# Mutating a minibinder against a DUF2325 domain-containing protein

A phenylalanine, set in a loop between glycines, was the most distinctive residue of the site on our target, a DUF2325 domain-containing protein from Bacillales.

The target sequence: MKTVAIIGGSQTETFKKMGEKRGLIIEHHNGKTGGGSVEHYFQRIINKADVIIILKGAISHSSMWAVRELAEKKGKKIDYHDGFGASGALEKALQLSLPMPRKVSMTKAVE

The starting binder, 65 residues long: MSKRAKAYEDALLEFLDGFGKFLDKTGLSNDEKNDTYAKVEKILWKEARKEMAKIDAEDAANGIQ

Here is the predicted structure of the unmutated complex.
């Protein structure tokens, strides 16, 4: 079972319940901080996650950059959703959670 | 929770997903959409919890699960 961090937006309960119906554990953070170190603020949720989805436009630019940097440092899959429908963000999370690129894709070797 | 209460919850989730997609079509800024969604979701869940609890109580009183 995959844990998905969704960062940004206000749809906490909707994300959690719709994610559960899709077999996902949702950790939602609205992207707001109380000041201080933004990177350390997101470290816990990024550590928990297998996949990270950022809701573009629903999060400050500084928070988005901090999440992106932390995800890269920790080798976490990350993607972005531009929109307020929960199903779209969850669809991207499902796509990132799938081991779709067995040989054929990941060894595609055009790296 | 009773089948009827779960059905109410499922219908609300479908509506809220559609409401988010509706906001994408409004031309509002992302801050305005975020604020509007939060207000609507809060109101709808507050009322929905009342209705789902009422449905659960009715179904329990009638021996329905």
């Amino acid at each position: 079972m995959k844990t998905v961090a969704i960062i940004g937006g206000s749809q906490t309960e909707t994300f959690k319940k719709m994610g559960e119906k899709r077999g996902l554990i949702i950790e939602h953070h609205n992207g707001k901080t109380g000041g201080g170190s933004v990177e350390h603020y997101f470290q816990r949720i990024i550590n928990k996650a297998d996949v990270i989805i950022i809701l573009k436009g629903a999060i400050s630019h500084s928070s988005m950059w901090a999440v992106r940097e932390l995800a890269e440092k920790k080798g976490k899959k990350i993607d972005y959703h531009d929109g307020f429908g929960a199903s779209g963000a969850l669809e991207k999370a499902l796509q990132l959670s799938l081991p779709m690129p067995r040989k054929v894709s990941m060894t595609k070797a055009v790296e | 929770m009773s089948k009827r209460a779960k059905a109410y919850e499922d219908a609300l989730l479908e509506f809220l997903d559609g409401f988010g997609k509706f906001l994408d079509k409004t031309g509002l800024s992302n801050d305005e959409k975020n604020d509007t969604y939060a207000k609507v979701e809060k109101i709808l869940w507050k009322e929905a919890r009342k209705e789902m609890a009422k449905i659960d109580a009715e179904d329990a009183a009638n021996g329905i699960q």

Every structure and every effect on binding here was computed, not measured. The binder's first two helices lay across that phenylalanine, target F84, a second loop around S10, and the target helix running from T12 past K21.

1. W45R put arginine in the binder's second helix, where tryptophan had rested against target E13 and K17. Modeling suggested that the binder lost affinity. No reliable bound arrangement emerged, but a possible charge pair with E13 seemed a poor substitute for an aromatic face.

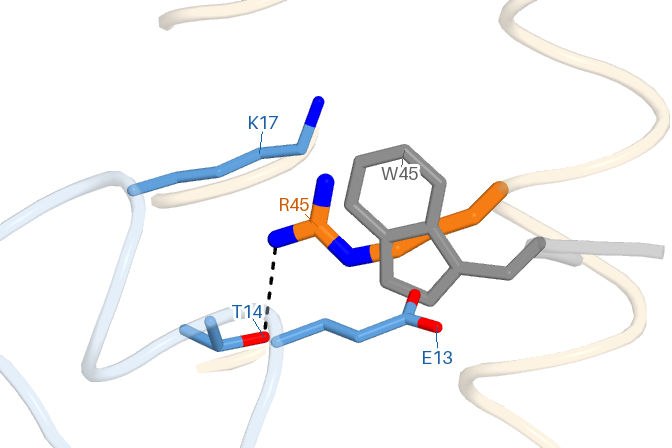
W45R near target E13, T14 and K17, with the old side chain gray, the new one orange and target residues blue. The close-ups each come from a single predicted structure, whose polar contacts are dashed; the text goes by what most predictions agree on, which may be fewer bonds.

2. E9S shortened a first-helix glutamate that formed a salt bridge with target K17. When assessed, the variant was predicted to underperform the starting design. Its contacts were uncertain, though a short, neutral serine could not have kept that bridge, which probably mattered.

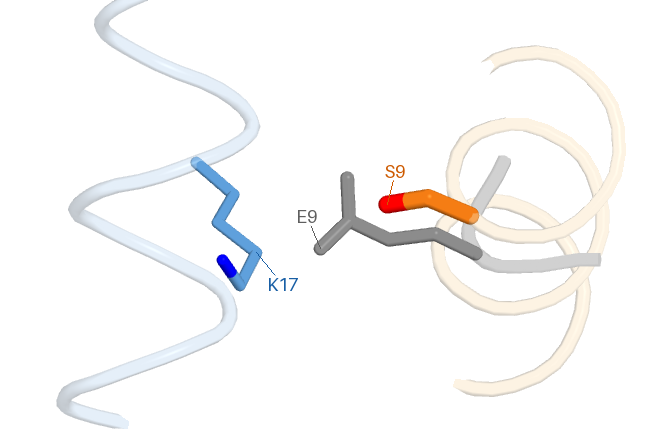
E9S beside target K17.

3. N34Q lengthened a second-helix asparagine that touched target G9, S10 and F84 and hydrogen-bonded to S10. Here predicted binding held, and the mutation was not kept. Glutamine retained the packing and the bond from its backbone to S10, while binder E9 gained a salt bridge with target K21. The lost side-chain hydrogen bonds were apparently dispensable or compensated.

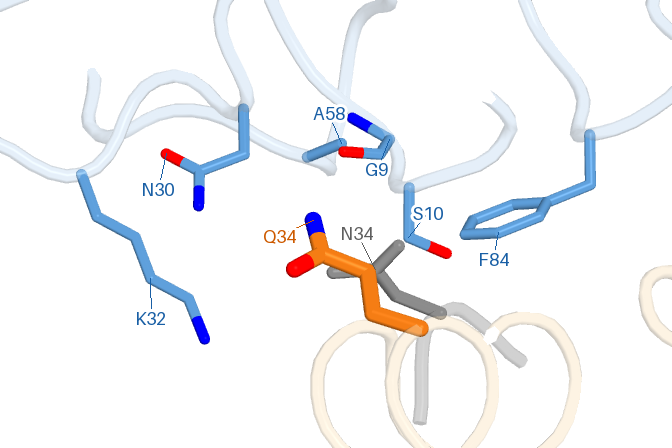
N34Q among target G9, S10 and F84.

4. D24L replaced a first-helix aspartate that lay against target G83 and hydrogen-bonded to the backbone of F84. The model left affinity lower than before. The binder could not be placed with confidence; plausibly, leucine left that backbone without a polar partner.

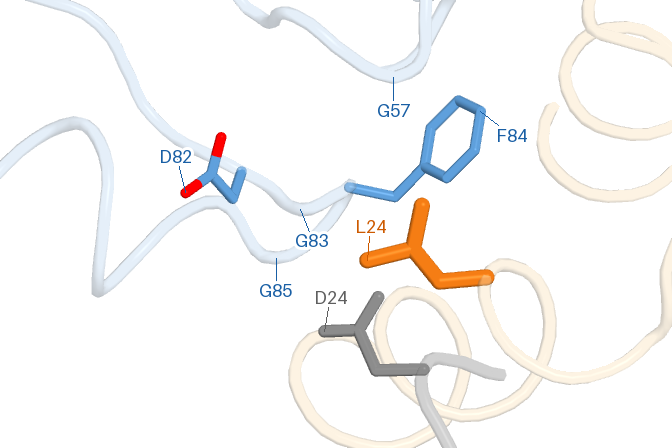
D24L by target G83, F84 and G85.

5. Consider K33Y, at a second-helix lysine that leaned on target F84. It weakened predicted affinity. No trustworthy complex showed why, but a rigid ring may have fitted there less readily than a flexible lysine.

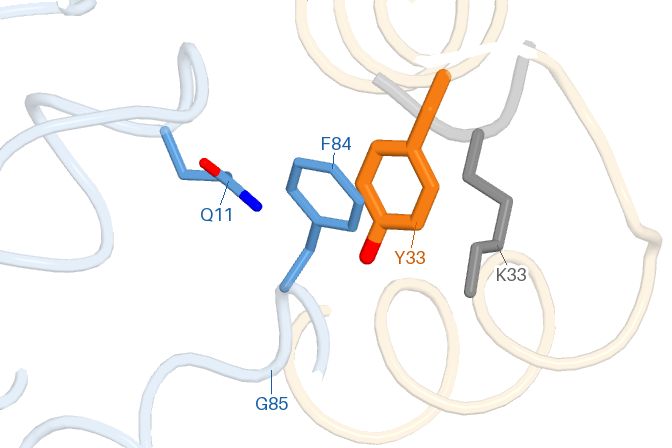
K33Y with target Q11, F84 and G85.

6. L16E put a charge in the first helix, where leucine only grazed target T14. Modeling suggested a loss of affinity. The new contacts were unresolved, and so faint an old one explained little; perhaps leucine supported the binder's own fold.

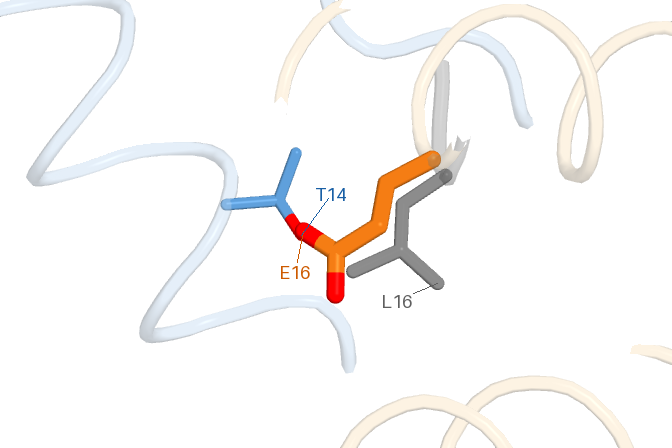
L16E near target T14.

7. A38G removed a second-helix methyl group that just brushed target S10. The variant was predicted to perform like the starting design and was set aside. The glycine backbone hydrogen-bonded to S10, and binder E41 gained bonds to the backbone of target T12 and E13. Glycine's cost to helix stability may have offset these additions.

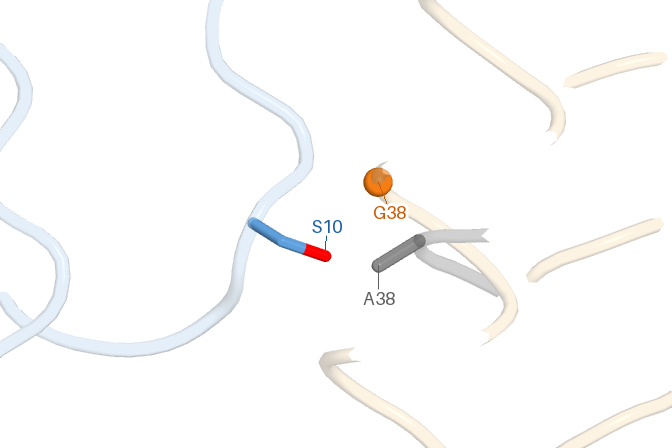
A38G beside target S10.

8. W45Q exchanged the tryptophan lying on target E13 and K17 for a neutral amide. The computed consequence was poorer binding. No dependable pose was found, but together with arginine, this pointed to the missing ring more than to charge.

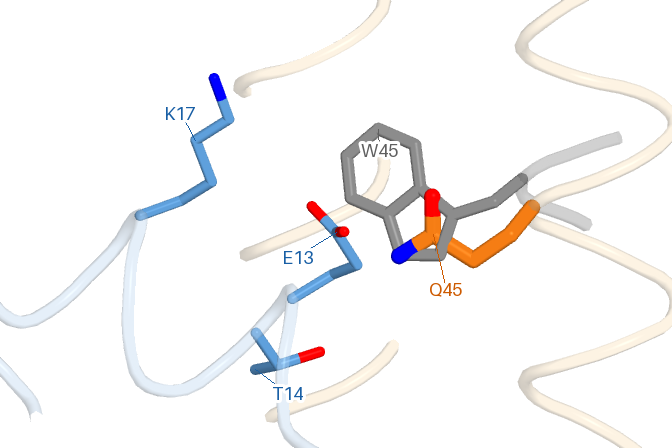
W45Q with target E13, T14 and K17.

9. E41L replaced a second-helix glutamate that touched target Q11 and hydrogen-bonded to the side chain and backbone of T14. The model put affinity lower than before, with the geometry unsettled. A carboxylate suits the exposed backbone amides at the start of a helix, and leucine probably forfeited that match.

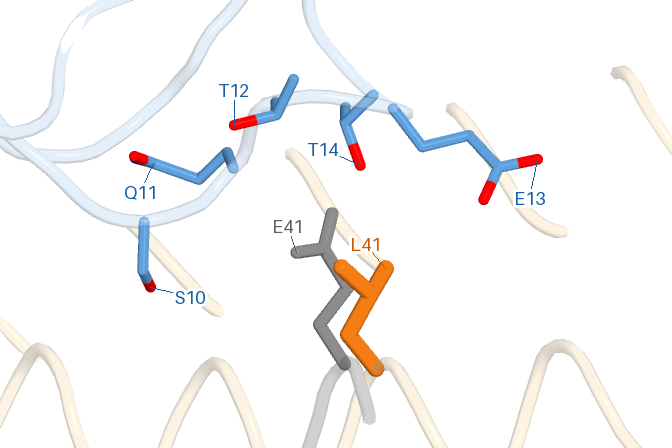
E41L along target S10 through T14.

10. G20W introduced the largest side chain at a first-helix glycine that scarcely met target F84 and G85. It weakened expected affinity. The variant had no convincing placement, possibly because tryptophan crowded the loop.

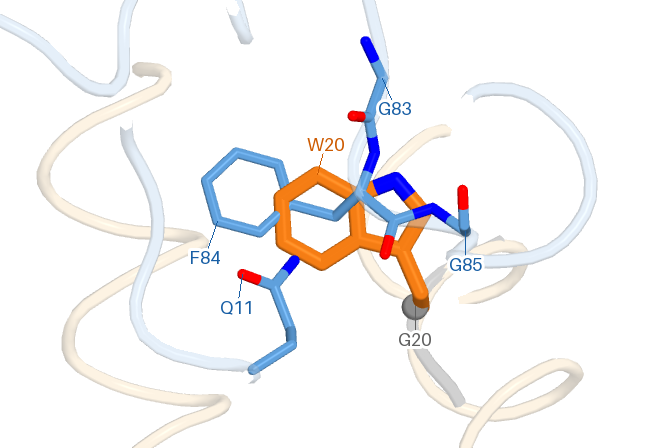
G20W laid onto the earlier design's pose, near target Q11, G83, F84 and G85.

11. N34S shortened the asparagine that sat against target G9, S10 and F84 and bonded to S10. Modeling suggested that the binder gained affinity, and this became the best design so far. Serine gave up the packing but still hydrogen-bonded to S10 through its backbone and side chain, while binder Y37 now reached F84. The smaller residue may have let the helix settle more comfortably.

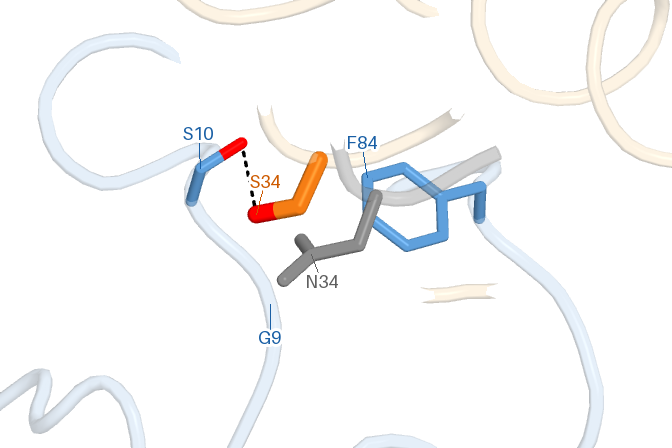
N34S among target G9, S10 and F84.

12. G20A, made with S34 in place, added just a methyl group where glycine skimmed target F84 and G85. The variant was predicted to fall far short of the best design so far. Its contacts could not be established, but with alanine and tryptophan both disfavored, this spot seemed to have no room for a side chain.

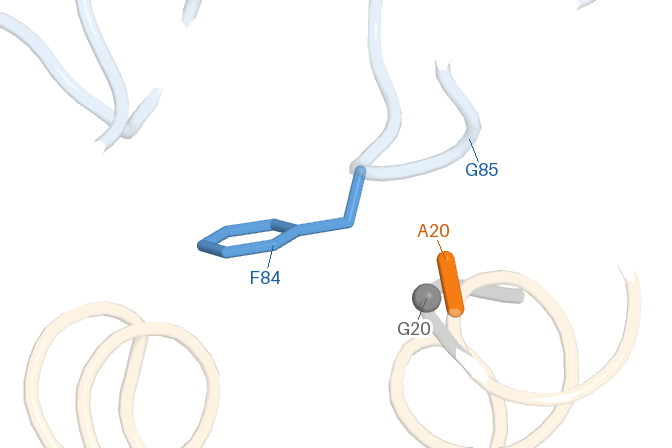
G20A facing target F84 and G85.

13. D24M replaced the aspartate that now touched both target G83 and F84 and still bonded to the F84 backbone. Here computed binding worsened sharply. No clear pose resulted; methionine, though more flexible than leucine, presumably could not replace that hydrogen bond either.

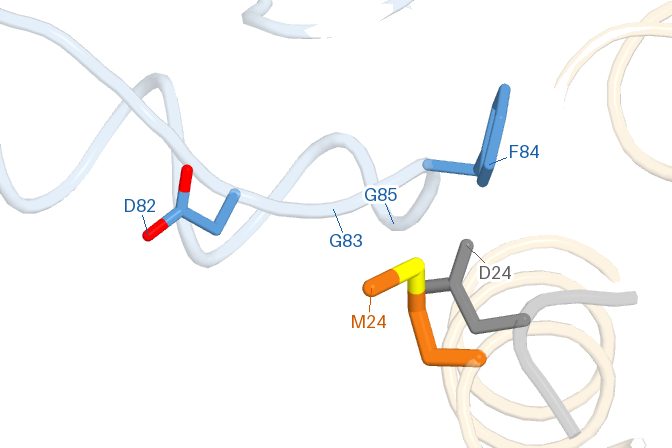
D24M by target D82 through G85.

14. E14D shortened a first-helix glutamate with no lasting target contact. The model left affinity where it was, and glutamate stayed. Aspartate made no lasting contact either, so a change that preserved charge likely had little to disturb.

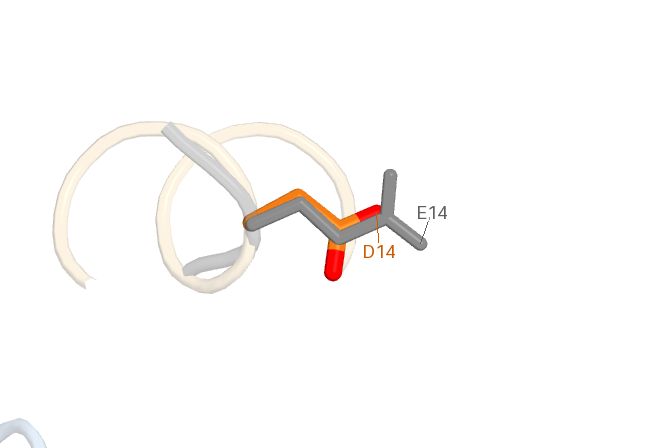
E14D, with no target residue close enough to be drawn.

15. Take Y37F, which removed the hydroxyl from a second-helix tyrosine that lay on target Q11 and F84 and hydrogen-bonded to T14. It improved predicted affinity and was carried forward. Phenylalanine kept only the Q11 contact, while binder E41 gained a bond to the backbone of target E13. A small repositioning may have helped, though the contacts did not fully explain the gain.

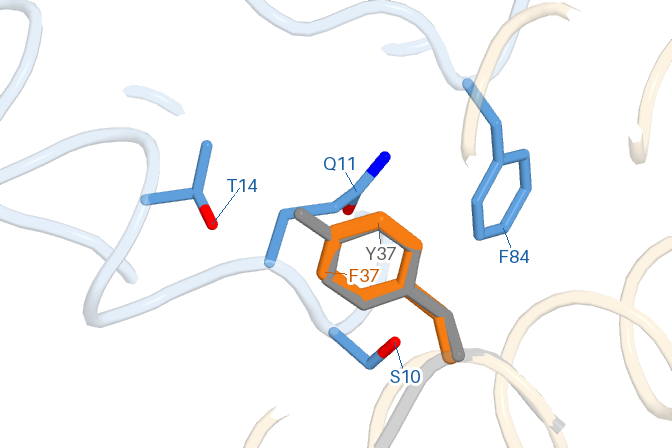
Y37F with target S10, Q11, T14 and F84.

16. W45F put a smaller aromatic ring where tryptophan met target E13 and K17. Modeling suggested a large gain in affinity, and the mutation joined N34S and Y37F. Phenylalanine kept those contacts and added target T14, which binder F37 now touched too. A compact ring probably fitted this helix more closely than tryptophan, while supplying the nonpolar face that arginine and glutamine lacked.

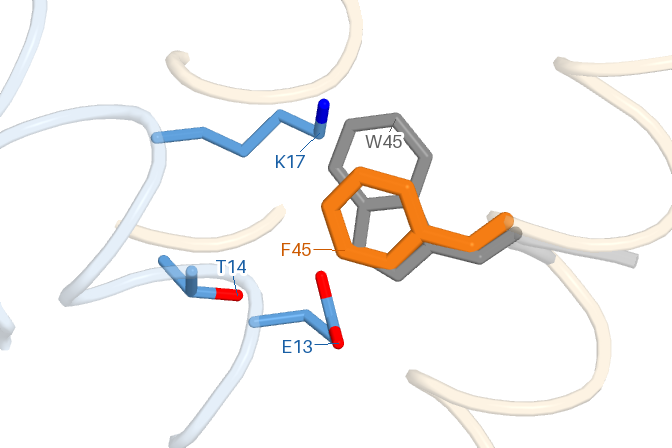
W45F against target E13, T14 and K17.

17. F37Y restored the hydroxyl to the ring now resting on target Q11 and T14. The variant was predicted to perform like the best design so far, so phenylalanine remained. Tyrosine kept the packing and regained its bond to T14. That bond apparently offered no net benefit, and the hydroxyl's earlier cost may have depended on tryptophan at binder position 45.

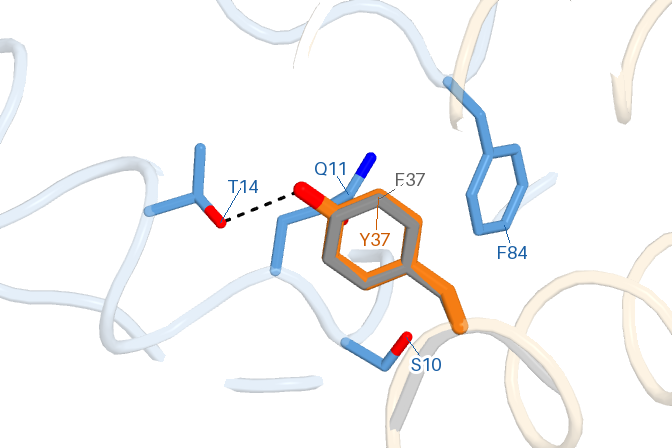
F37Y with target S10, Q11, T14 and F84.

18. D24L, now in the triple mutant, replaced the aspartate that contacted target G83 and F84 and bonded to the F84 backbone. Predicted binding became far worse, and aspartate stayed. Leucine touched only G83, and binder S34 lost a contact it had by then made with F84. This supported the inference that aspartate anchored the binder to the loop.

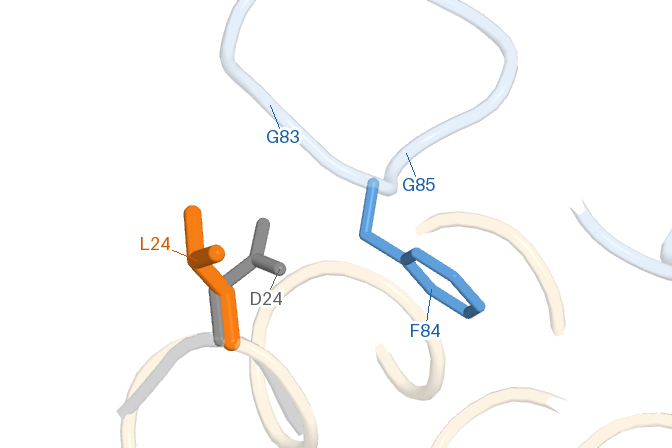
D24L beside target G83, F84 and G85.

The best design overall was N34S/Y37F/W45F, predicted to bind far better than the start, with a confidently modeled interface.

Its sequence: MSKRAKAYEDALLEFLDGFGKFLDKTGLSNDEKSDTFAKVEKILFKEARKEMAKIDAEDAANGIQ

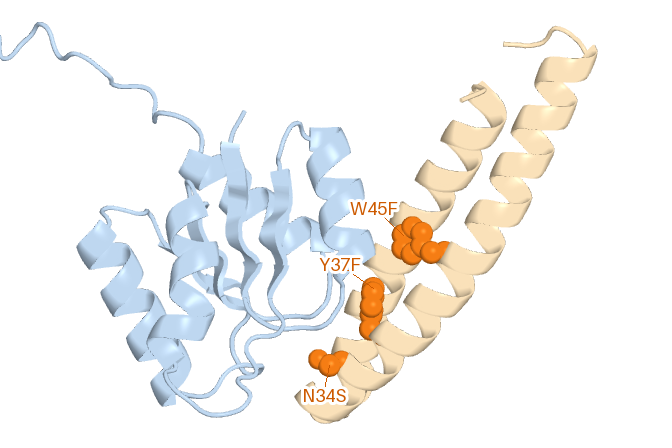
The final complex, with the target pale blue, the binder pale orange and the N34S/Y37F/W45F side chains as orange spheres.

So what did this target want from a binder? Against its helix, the predictions favored compact aromatic rings: phenylalanine at binder position 45, over target E13, T14 and K17, and phenylalanine at 37, where tyrosine did as well once F45 was present. Where the target offered backbone, they favored carboxylates, with binder D24 at the F84 loop and E41 at the start of the helix. Close to the loops they favored small residues, glycine at 20 and serine at 34.

The predictions also favored keeping binder E9 opposite target K17, along with binder L16 and K33. Binder L13, D17 and K21 contributed further contacts but were never varied. The changes to avoid were a side chain at 20, nonpolar replacements at 24 or 41, and a flexible polar residue in place of the ring at 45.